Designing a minibinder against a Streptomyces MafI family immunity protein

The target was a MafI family immunity protein from Streptomyces, or possibly one domain of it. The site was a largely helical surface, rich in acidic side chains, with small contributions from loops.

Target sequence: MTQSQDLTPGGIEPLTAELLRLCRQLDRAERPEDLANILTPIVDRSHGALHLIAQIFDVIATTCADFALQDPYANDLQDLCCDAYSELATHRDRFNGLDEQFRTFSPDVTRIPRGQRPVRPW

Starting binder, 81 residues: SEARRQELRRLKRQLKDLVRRFDRVEDPRSPDGLRAQRAQADAVEYALRLDREGVDGENADYLFRKLRAALAEQEAALDAA

Backbone model:
């Protein structure tokens, strides 16, 4: 860590833009296999987005324990982040294999015509 | 009460530690892994209800009992995994 630290002042924009892109790709999916392919990097237990979001809160909770040595208010934030980690990890596991479930559909299954679908605000 | 709030905090720390253990299970779809997953989901639900209904609410004794039982089941499943 001898170079300047990137504590991500500009790093959040690419993340939110990518999540929005995934929403649009999911809305454009025509067959169950299209959903499965997009879902794999979201639901993969080891490397998927849900796993990584849960890990973020676990990392924050660990860091809060260090801050609590100086300011006990950090214990309250630690509790919040521990709860978020446990809840997100549990939801992550409920969706483990959801992508595989969409791969079990007949390849003939497809959506209604585009003009009959709900309009999305994004 | 403060004693009950401290007890819930202790059980949530135990839950968090067991969640970390389950994250490291090599085969989470094994029979013991599925037991652990179900017990973990139950524990999270009972903890959430205690937060929403309060540790001194009408159902608090029942929820503490169920939360402790779910954590014990989760740990037993993880030990067997």
């Amino acid at each position: 860590m001898t170079q300047s630290q990137d504590l991500t002042p500009g790093g959040i924009e690419p993340l939110t833009a990518e999540l929005l892109r995934l929403c649009r790709q999911l809305d454009r999916a025509e067959r169950p296999e299209d959903l499965a392919n997009i879902l794999t990097p979201i639901v993969d237990r080891s490397h998927g987005a849900l796993h990584l979001i849960a890990q973020i809160f676990d990392v924050i909770a660990t860091t809060c324990a260090d801050f609590a040595l100086q300011d006990p208010y950090a214990n309250d934030l630690q509790d919040l982040c521990c709860d978020a980690y446990s809840e997100l990890a549990t939801h992550r596991d409920r969706f483990n294999g959801l992508d595989e479930q969409f791969r079990t559909f007949s390849p003939d299954v497809t959506r209604i015509p585009r003009g009959q679908r709900p309009v999305r605000p994004w | 009460s403060e004693a009950r709030r401290q007890e819930l905090r202790r059980l949530k720390r135990q839950l968090k530690d067991l969640v970390r253990r389950f994250d490291r299970v090599e085969d989470p779809r094994s029979p013991d892994g599925l037991r652990a997953q179900r017990a973990q989901a139950d524990a999270v639900e009972y903890a959430l209800r205690l937060d929403r209904e309060g540790v001194d609410g009408e159902n608090a004794d029942y929820l503490f009992r169920k939360l402790r039982a779910a954590l014990a089941e989760q740990e037993a499943a993880l030990d067997a995994a």

The binder met the site with its first two helices and the loop between them. All structures, contacts and effects described here came from computational prediction, and none was measured. Each trial modified the best design so far and was judged against it. Changed residues always belong to the binder.

Trial 1 put isoleucine in place of Leu15, which lay against the target's Ser86 from the first helix, and proline in place of Gln37, which hydrogen-bonded to the target's Asp93 backbone from the second. The variant ranked worse than the start, and its placement on the target was uncertain. Proline lacks the backbone NH that a helix uses, and β-branched isoleucine suits helices less than leucine, so either could have disturbed the binding face.

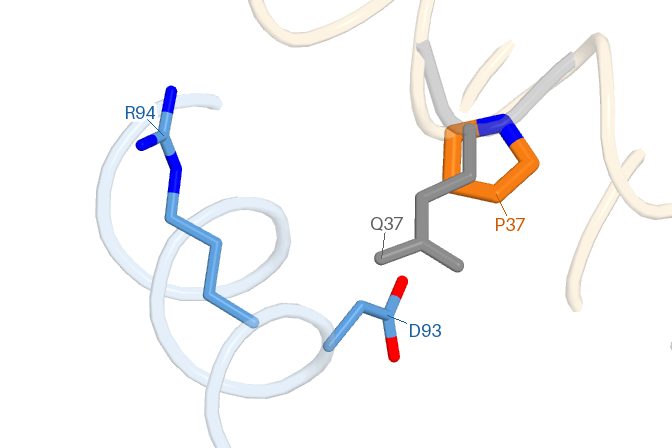
Proline in place of Gln37 near the target's Asp93 and Arg94, laid onto the earlier pose, with the old side chain gray, the new one orange and target residues blue. Each close-up shows one of several predicted models, with close polar atoms joined by dashes; the text counts only contacts that most of the models share.

Trial 2 introduced asparagine for Asp23 in the first helix and arginine for Gln40 in the second. Asp23 had formed a salt bridge with the target's Arg92 and hydrogen bonds with its Gln55 and Tyr85, while Gln40 had hydrogen-bonded to its Thr90. Predicted affinity decreased, and no reliable binding arrangement emerged. Removing the charge that paired with Arg92 was a plausible cause, as was crowding by the longer arginine.

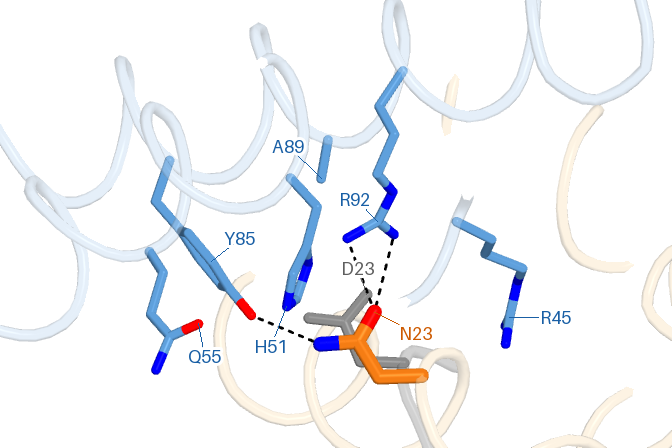
Asparagine in place of Asp23, with the target's Arg45, Gln55, Tyr85 and Arg92.

In trial 3, tyrosine replaced Phe22, which touched the target's Asp93 and made a backbone hydrogen bond to its Arg45. Threonine replaced Ala41, a second-helix residue that only grazed the target's Thr90. The pair scored below the start. With the complex too uncertain to interpret, the cause could not be assigned to either added hydroxyl or to threonine's extra bulk.

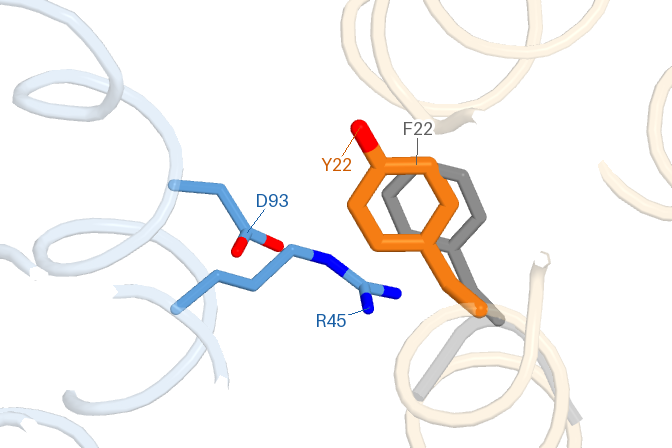
Tyrosine in place of Phe22, beside the target's Arg45 and Asp93.

Trial 4 combined tyrosine in place of Phe22 with tyrosine in place of Lys16, a first-helix residue resting on the target's Cys82 and Tyr85. Predicted affinity increased greatly, and this became the best design so far. Tyr16 kept the lysine's partners and also reached the target's Asp58, lying against it and forming a hydrogen bond. The binder's Arg13 gained contact with the target's Cys82, while hydrogen bonds to the target's Gln55 and Thr62 disappeared. Tyr22 merely reproduced the phenylalanine's contacts. The likelier source of the gain was therefore Tyr16, whose ring could cover nonpolar surface while its hydroxyl met an acid. The result also cast suspicion on Thr41 in trial 3.

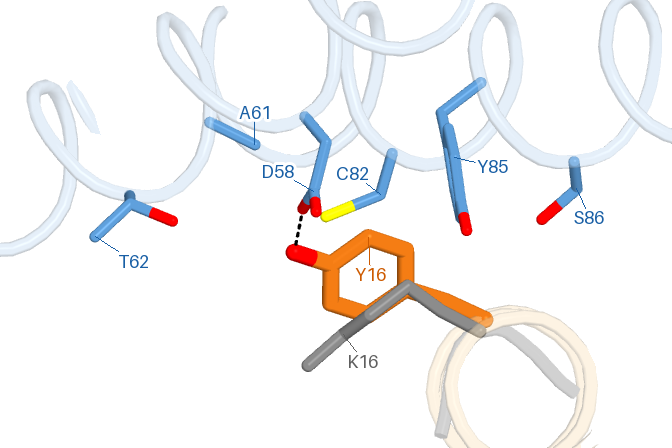
Tyrosine in place of Lys16, among the target's Asp58, Cys82 and Tyr85.

Trial 5 placed phenylalanine at Leu15, now only brushing the target's Ser86, and glutamate at Leu48, which leaned on the target's Glu87 from the second helix. This variant came out behind in the prediction. Phe15 made fuller contact with Ser86, and the binder's Arg29 gained a salt bridge to the target's Glu100, but Glu48 brought a negative charge close to Glu87. That repulsion may have outweighed the added contacts.

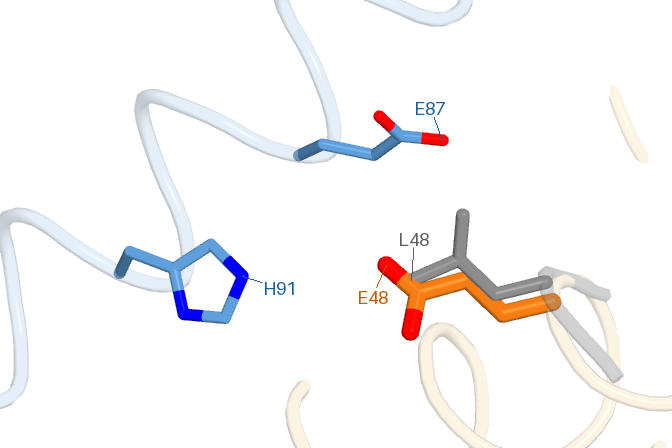
Glutamate in place of Leu48, with the target's Glu87 and His91.

Trial 6 used arginine in place of Lys12 and glutamine in place of Arg20, both in the first helix. Lys12 had been salt-bridged to the target's Asp83, and Arg20 to its Asp58 while lying along its Tyr85. The changes were predicted to diminish binding. Arg12 retained Asp83 and added a bridge to the target's Glu87, whereas Gln20 offered Asp58 only a neutral hydrogen bond. The lost charge pair at position 20 seemed the more likely cost.

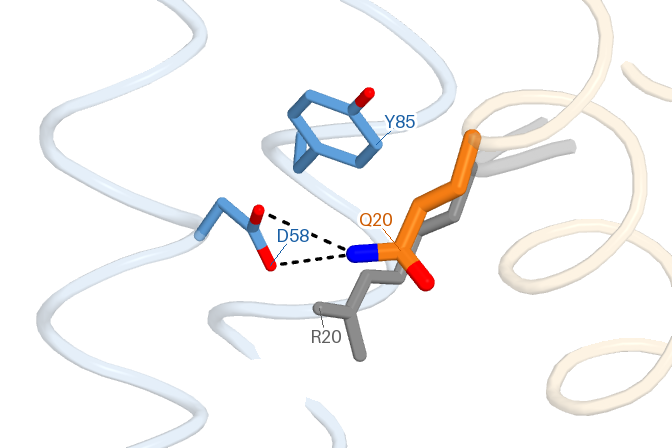
Glutamine in place of Arg20, near the target's Asp58 and Tyr85.

Trial 7 exchanged Lys12, the partner of the target's Asp83, for histidine, and Arg13 for leucine. Arg13 had bridged to the target's Asp79 and touched its Gln78 and Cys82. The design ranked far worse and could not be placed with confidence. Histidine is mostly uncharged at neutral pH and leucine is nonpolar, so the pair probably left this acidic stretch short of countercharge.

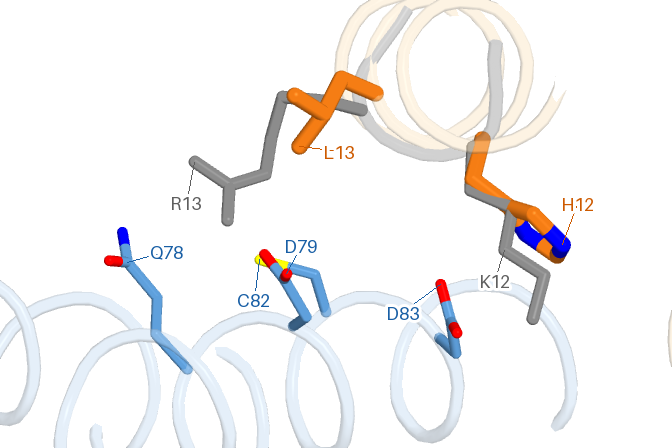
Histidine in place of Lys12 and leucine in place of Arg13, facing the target's Gln78, Asp79, Cys82 and Asp83.

Trial 8 set phenylalanine in place of Asp17, a first-helix residue without lasting target contact, and arginine in place of Leu48, which rested on the target's Glu87. Predicted affinity increased, and both changes were carried forward. Arg48 preserved the contact with Glu87 and added a salt bridge, while Phe17 had no steady partner on the target. Alongside trial 5, this suggested that position 48 favored a positive charge, although removing Asp17 might also have helped against an acidic surface.

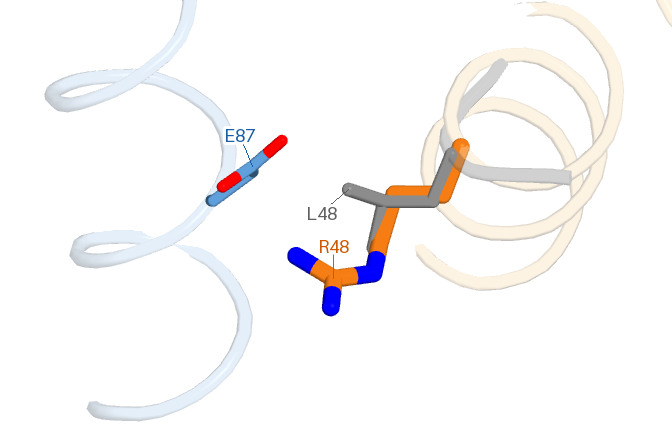
Arginine in place of Leu48, next to the target's Glu87.

In trial 9, isoleucine replaced Tyr16, which spanned the target's Asp58, Cys82 and Tyr85. Glutamine replaced Val44, which sat against the target's Glu87 and Thr90 from the second helix. The variant scored far below the best design so far, with no dependable model of the complex. Isoleucine could supply neither the ring nor the hydroxyl of tyrosine, and glutamine may have been too long and polar for the valine's spot.

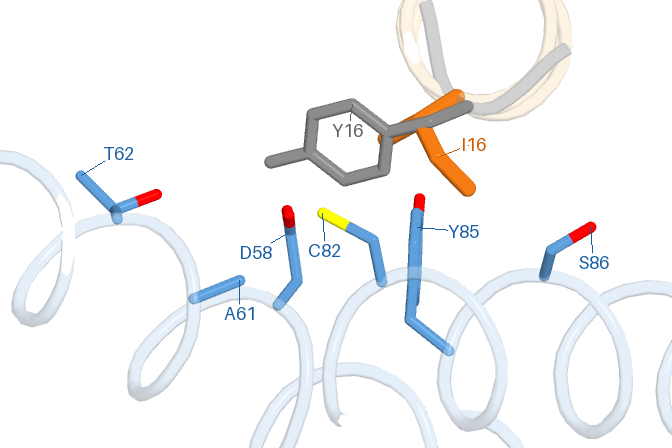
Isoleucine in place of Tyr16, with the target's Asp58, Cys82 and Tyr85.

Trial 10 restored phenylalanine in place of Tyr22, which contacted the target's Arg45 and Asp93, and put valine in place of Pro28, a loop residue touching the same Arg45. The pair came out ahead in the prediction and was adopted. Phe22 kept the backbone hydrogen bond to Arg45 but no longer lay against Asp93, and Val28 took over the proline's contact. These contacts did not explain the gain, though replacing proline might have let the loop settle differently.

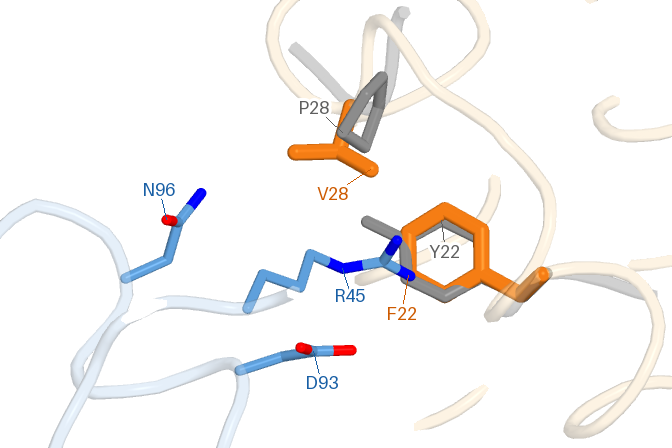
Phenylalanine in place of Tyr22 and valine in place of Pro28, near the target's Arg45, Asp93 and Asn96.

Trial 11 brought glutamate in place of Ala3, clear of the target in the first helix, and serine in place of Gln37, still hydrogen-bonded to the target's Asp93 backbone. Predicted affinity was essentially unchanged, and neither change was kept. Neither new residue held a target contact, so the glutamine's bond appeared dispensable. The decline in trial 1 thus more likely reflected proline itself or Ile15.

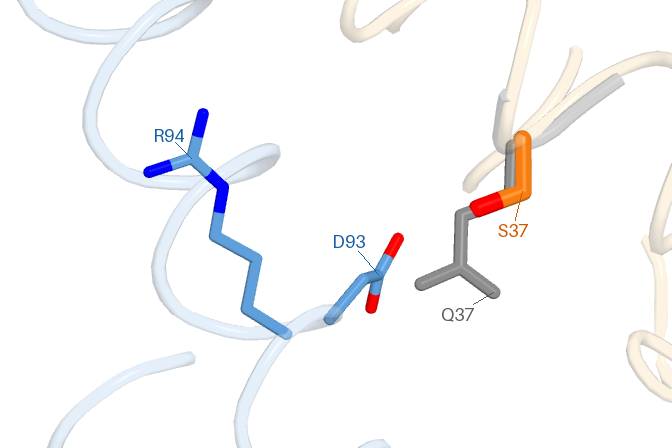
Serine in place of Gln37, with the target's Asp93 and Arg94.

Trial 12 substituted leucine for Gln74 and lysine for Glu75, third-helix residues with no regular target contact. The variant ranked about level and was set aside. The new side chains also stayed off the interface, presumably too distant to matter, although the binder's Val44 lost touch with the target's Thr90.

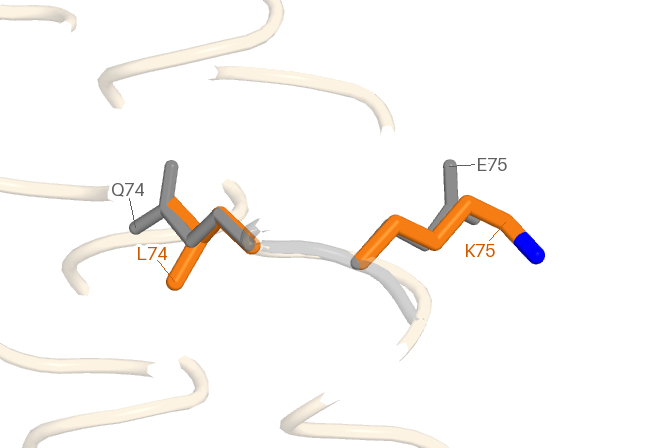
Leucine in place of Gln74 and lysine in place of Glu75, with no target residue close enough to draw.

Trial 13 put isoleucine in place of Arg20 and glutamine in place of the loop residue Arg29. The arginines had formed salt bridges with the target's Asp58 and Glu100, respectively. Predicted affinity decreased. Ile20 still lay against the target's Tyr85, Gln29 only skimmed its Asn96, and both bridges were gone. As in trial 6, contact with Tyr85 seemed insufficient without the positive charge, though the loss at position 29 could have contributed.

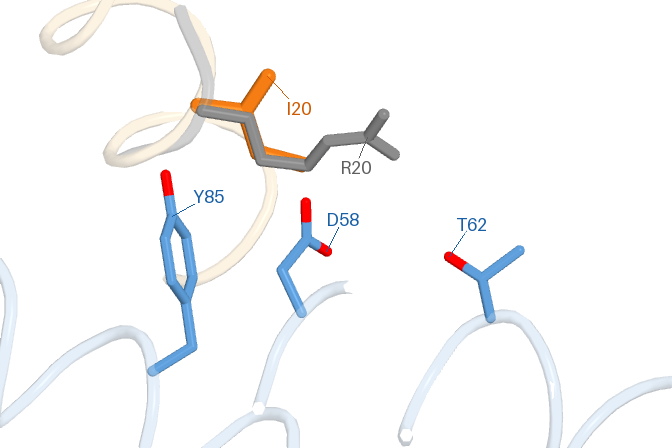
Isoleucine in place of Arg20, beside the target's Asp58, Thr62 and Tyr85.

Trial 14 paired serine in place of Gln37, the partner of the target's Asp93, with glutamate in place of Arg65, off the interface in the third helix. It scored much the same as the best design so far, which stayed in place. Neither new side chain engaged the target, again suggesting that the bond to Asp93 contributed little.

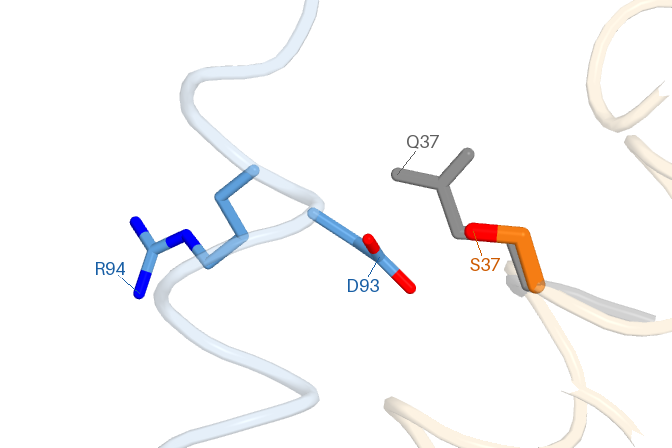
Serine in place of Gln37, shown against the target's Asp93 and Arg94.

Trial 15 had valine in place of Arg10 in the first helix and proline in place of Glu26 in the loop, neither of which had consistently touched the target. The prediction scarcely moved, and the changes were not retained. The replacements formed no lasting contacts either. Arg10, lacking an acidic partner on the target, appeared expendable.

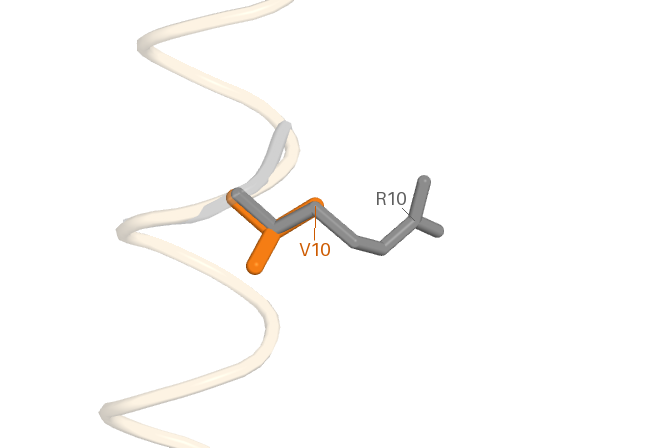
Valine in place of Arg10, with no target residue near enough to show.

Trial 16 placed glutamate at Lys12, which bridged to the target's Asp83, and leucine at Tyr16, which lay across its Asp58, Cys82 and Tyr85. The variant fell far behind in the prediction, and its position on the target became uncertain. Glu12 would have faced a like charge, and Leu16 could not hydrogen-bond to Asp58 through its side chain. Either could account for the drop, since trials 7 and 9 had also altered these positions.

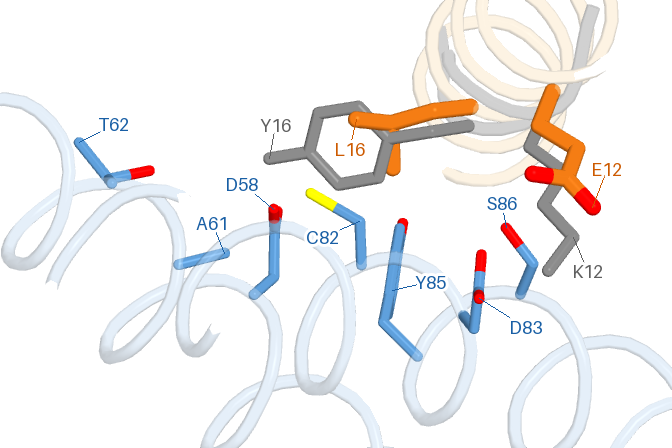
Glutamate in place of Lys12 and leucine in place of Tyr16, with the target's Asp58, Cys82, Asp83 and Tyr85.

The best design overall came from trial 10. It carried tyrosine in place of Lys16, phenylalanine in place of Asp17, valine in place of Pro28 and arginine in place of Leu48. It ranked far better than the start, with a confidently predicted interface.

Final sequence: SEARRQELRRLKRQLYFLVRRFDRVEDVRSPDGLRAQRAQADAVEYARRLDREGVDGENADYLFRKLRAALAEQEAALDAA

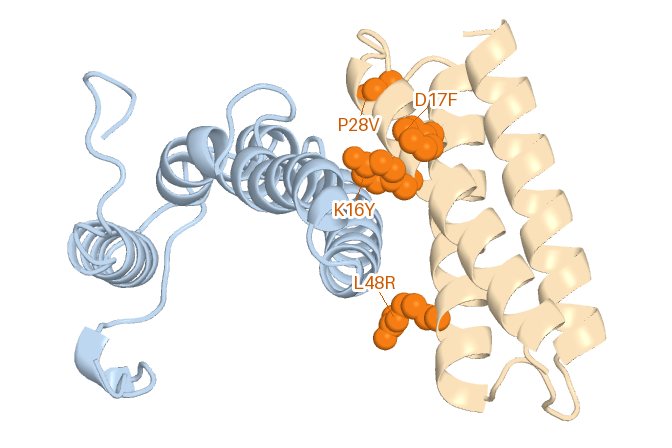
The final complex, with the target pale blue, the binder pale orange and side chains that differ from the start as orange spheres.

Because changes came in pairs, preferences at single positions remained inferences. The predictions favored tyrosine at binder position 16, covering the target's Cys82 and Tyr85 and hydrogen-bonding to its Asp58. Around it they favored positive side chains, with the binder's Lys12, Arg13, Arg20 and Arg29 paired to the target's Asp83, Asp79, Asp58 and Glu100, respectively. Arginine also suited position 48 beside the target's Glu87, although the final model showed contact there without a salt bridge. The binder's Asp23 supplied the opposite charge for the target's Arg45 and Arg92, with Phe22 and Val28 also meeting Arg45. The binder's compact Val44 and its Gln40 lay at the target's Thr90.

The predictions disfavored variants with an aliphatic residue at 16, an acid at 12 or 48, neutral replacements for those paired charges, or proline at 37 within the helix. They were largely indifferent to serine at 37 and to the changes tried at 3, 10, 26 and in the third helix. Above all, they favored a well-placed tyrosine flanked by positive charges that each had an acidic partner on the target.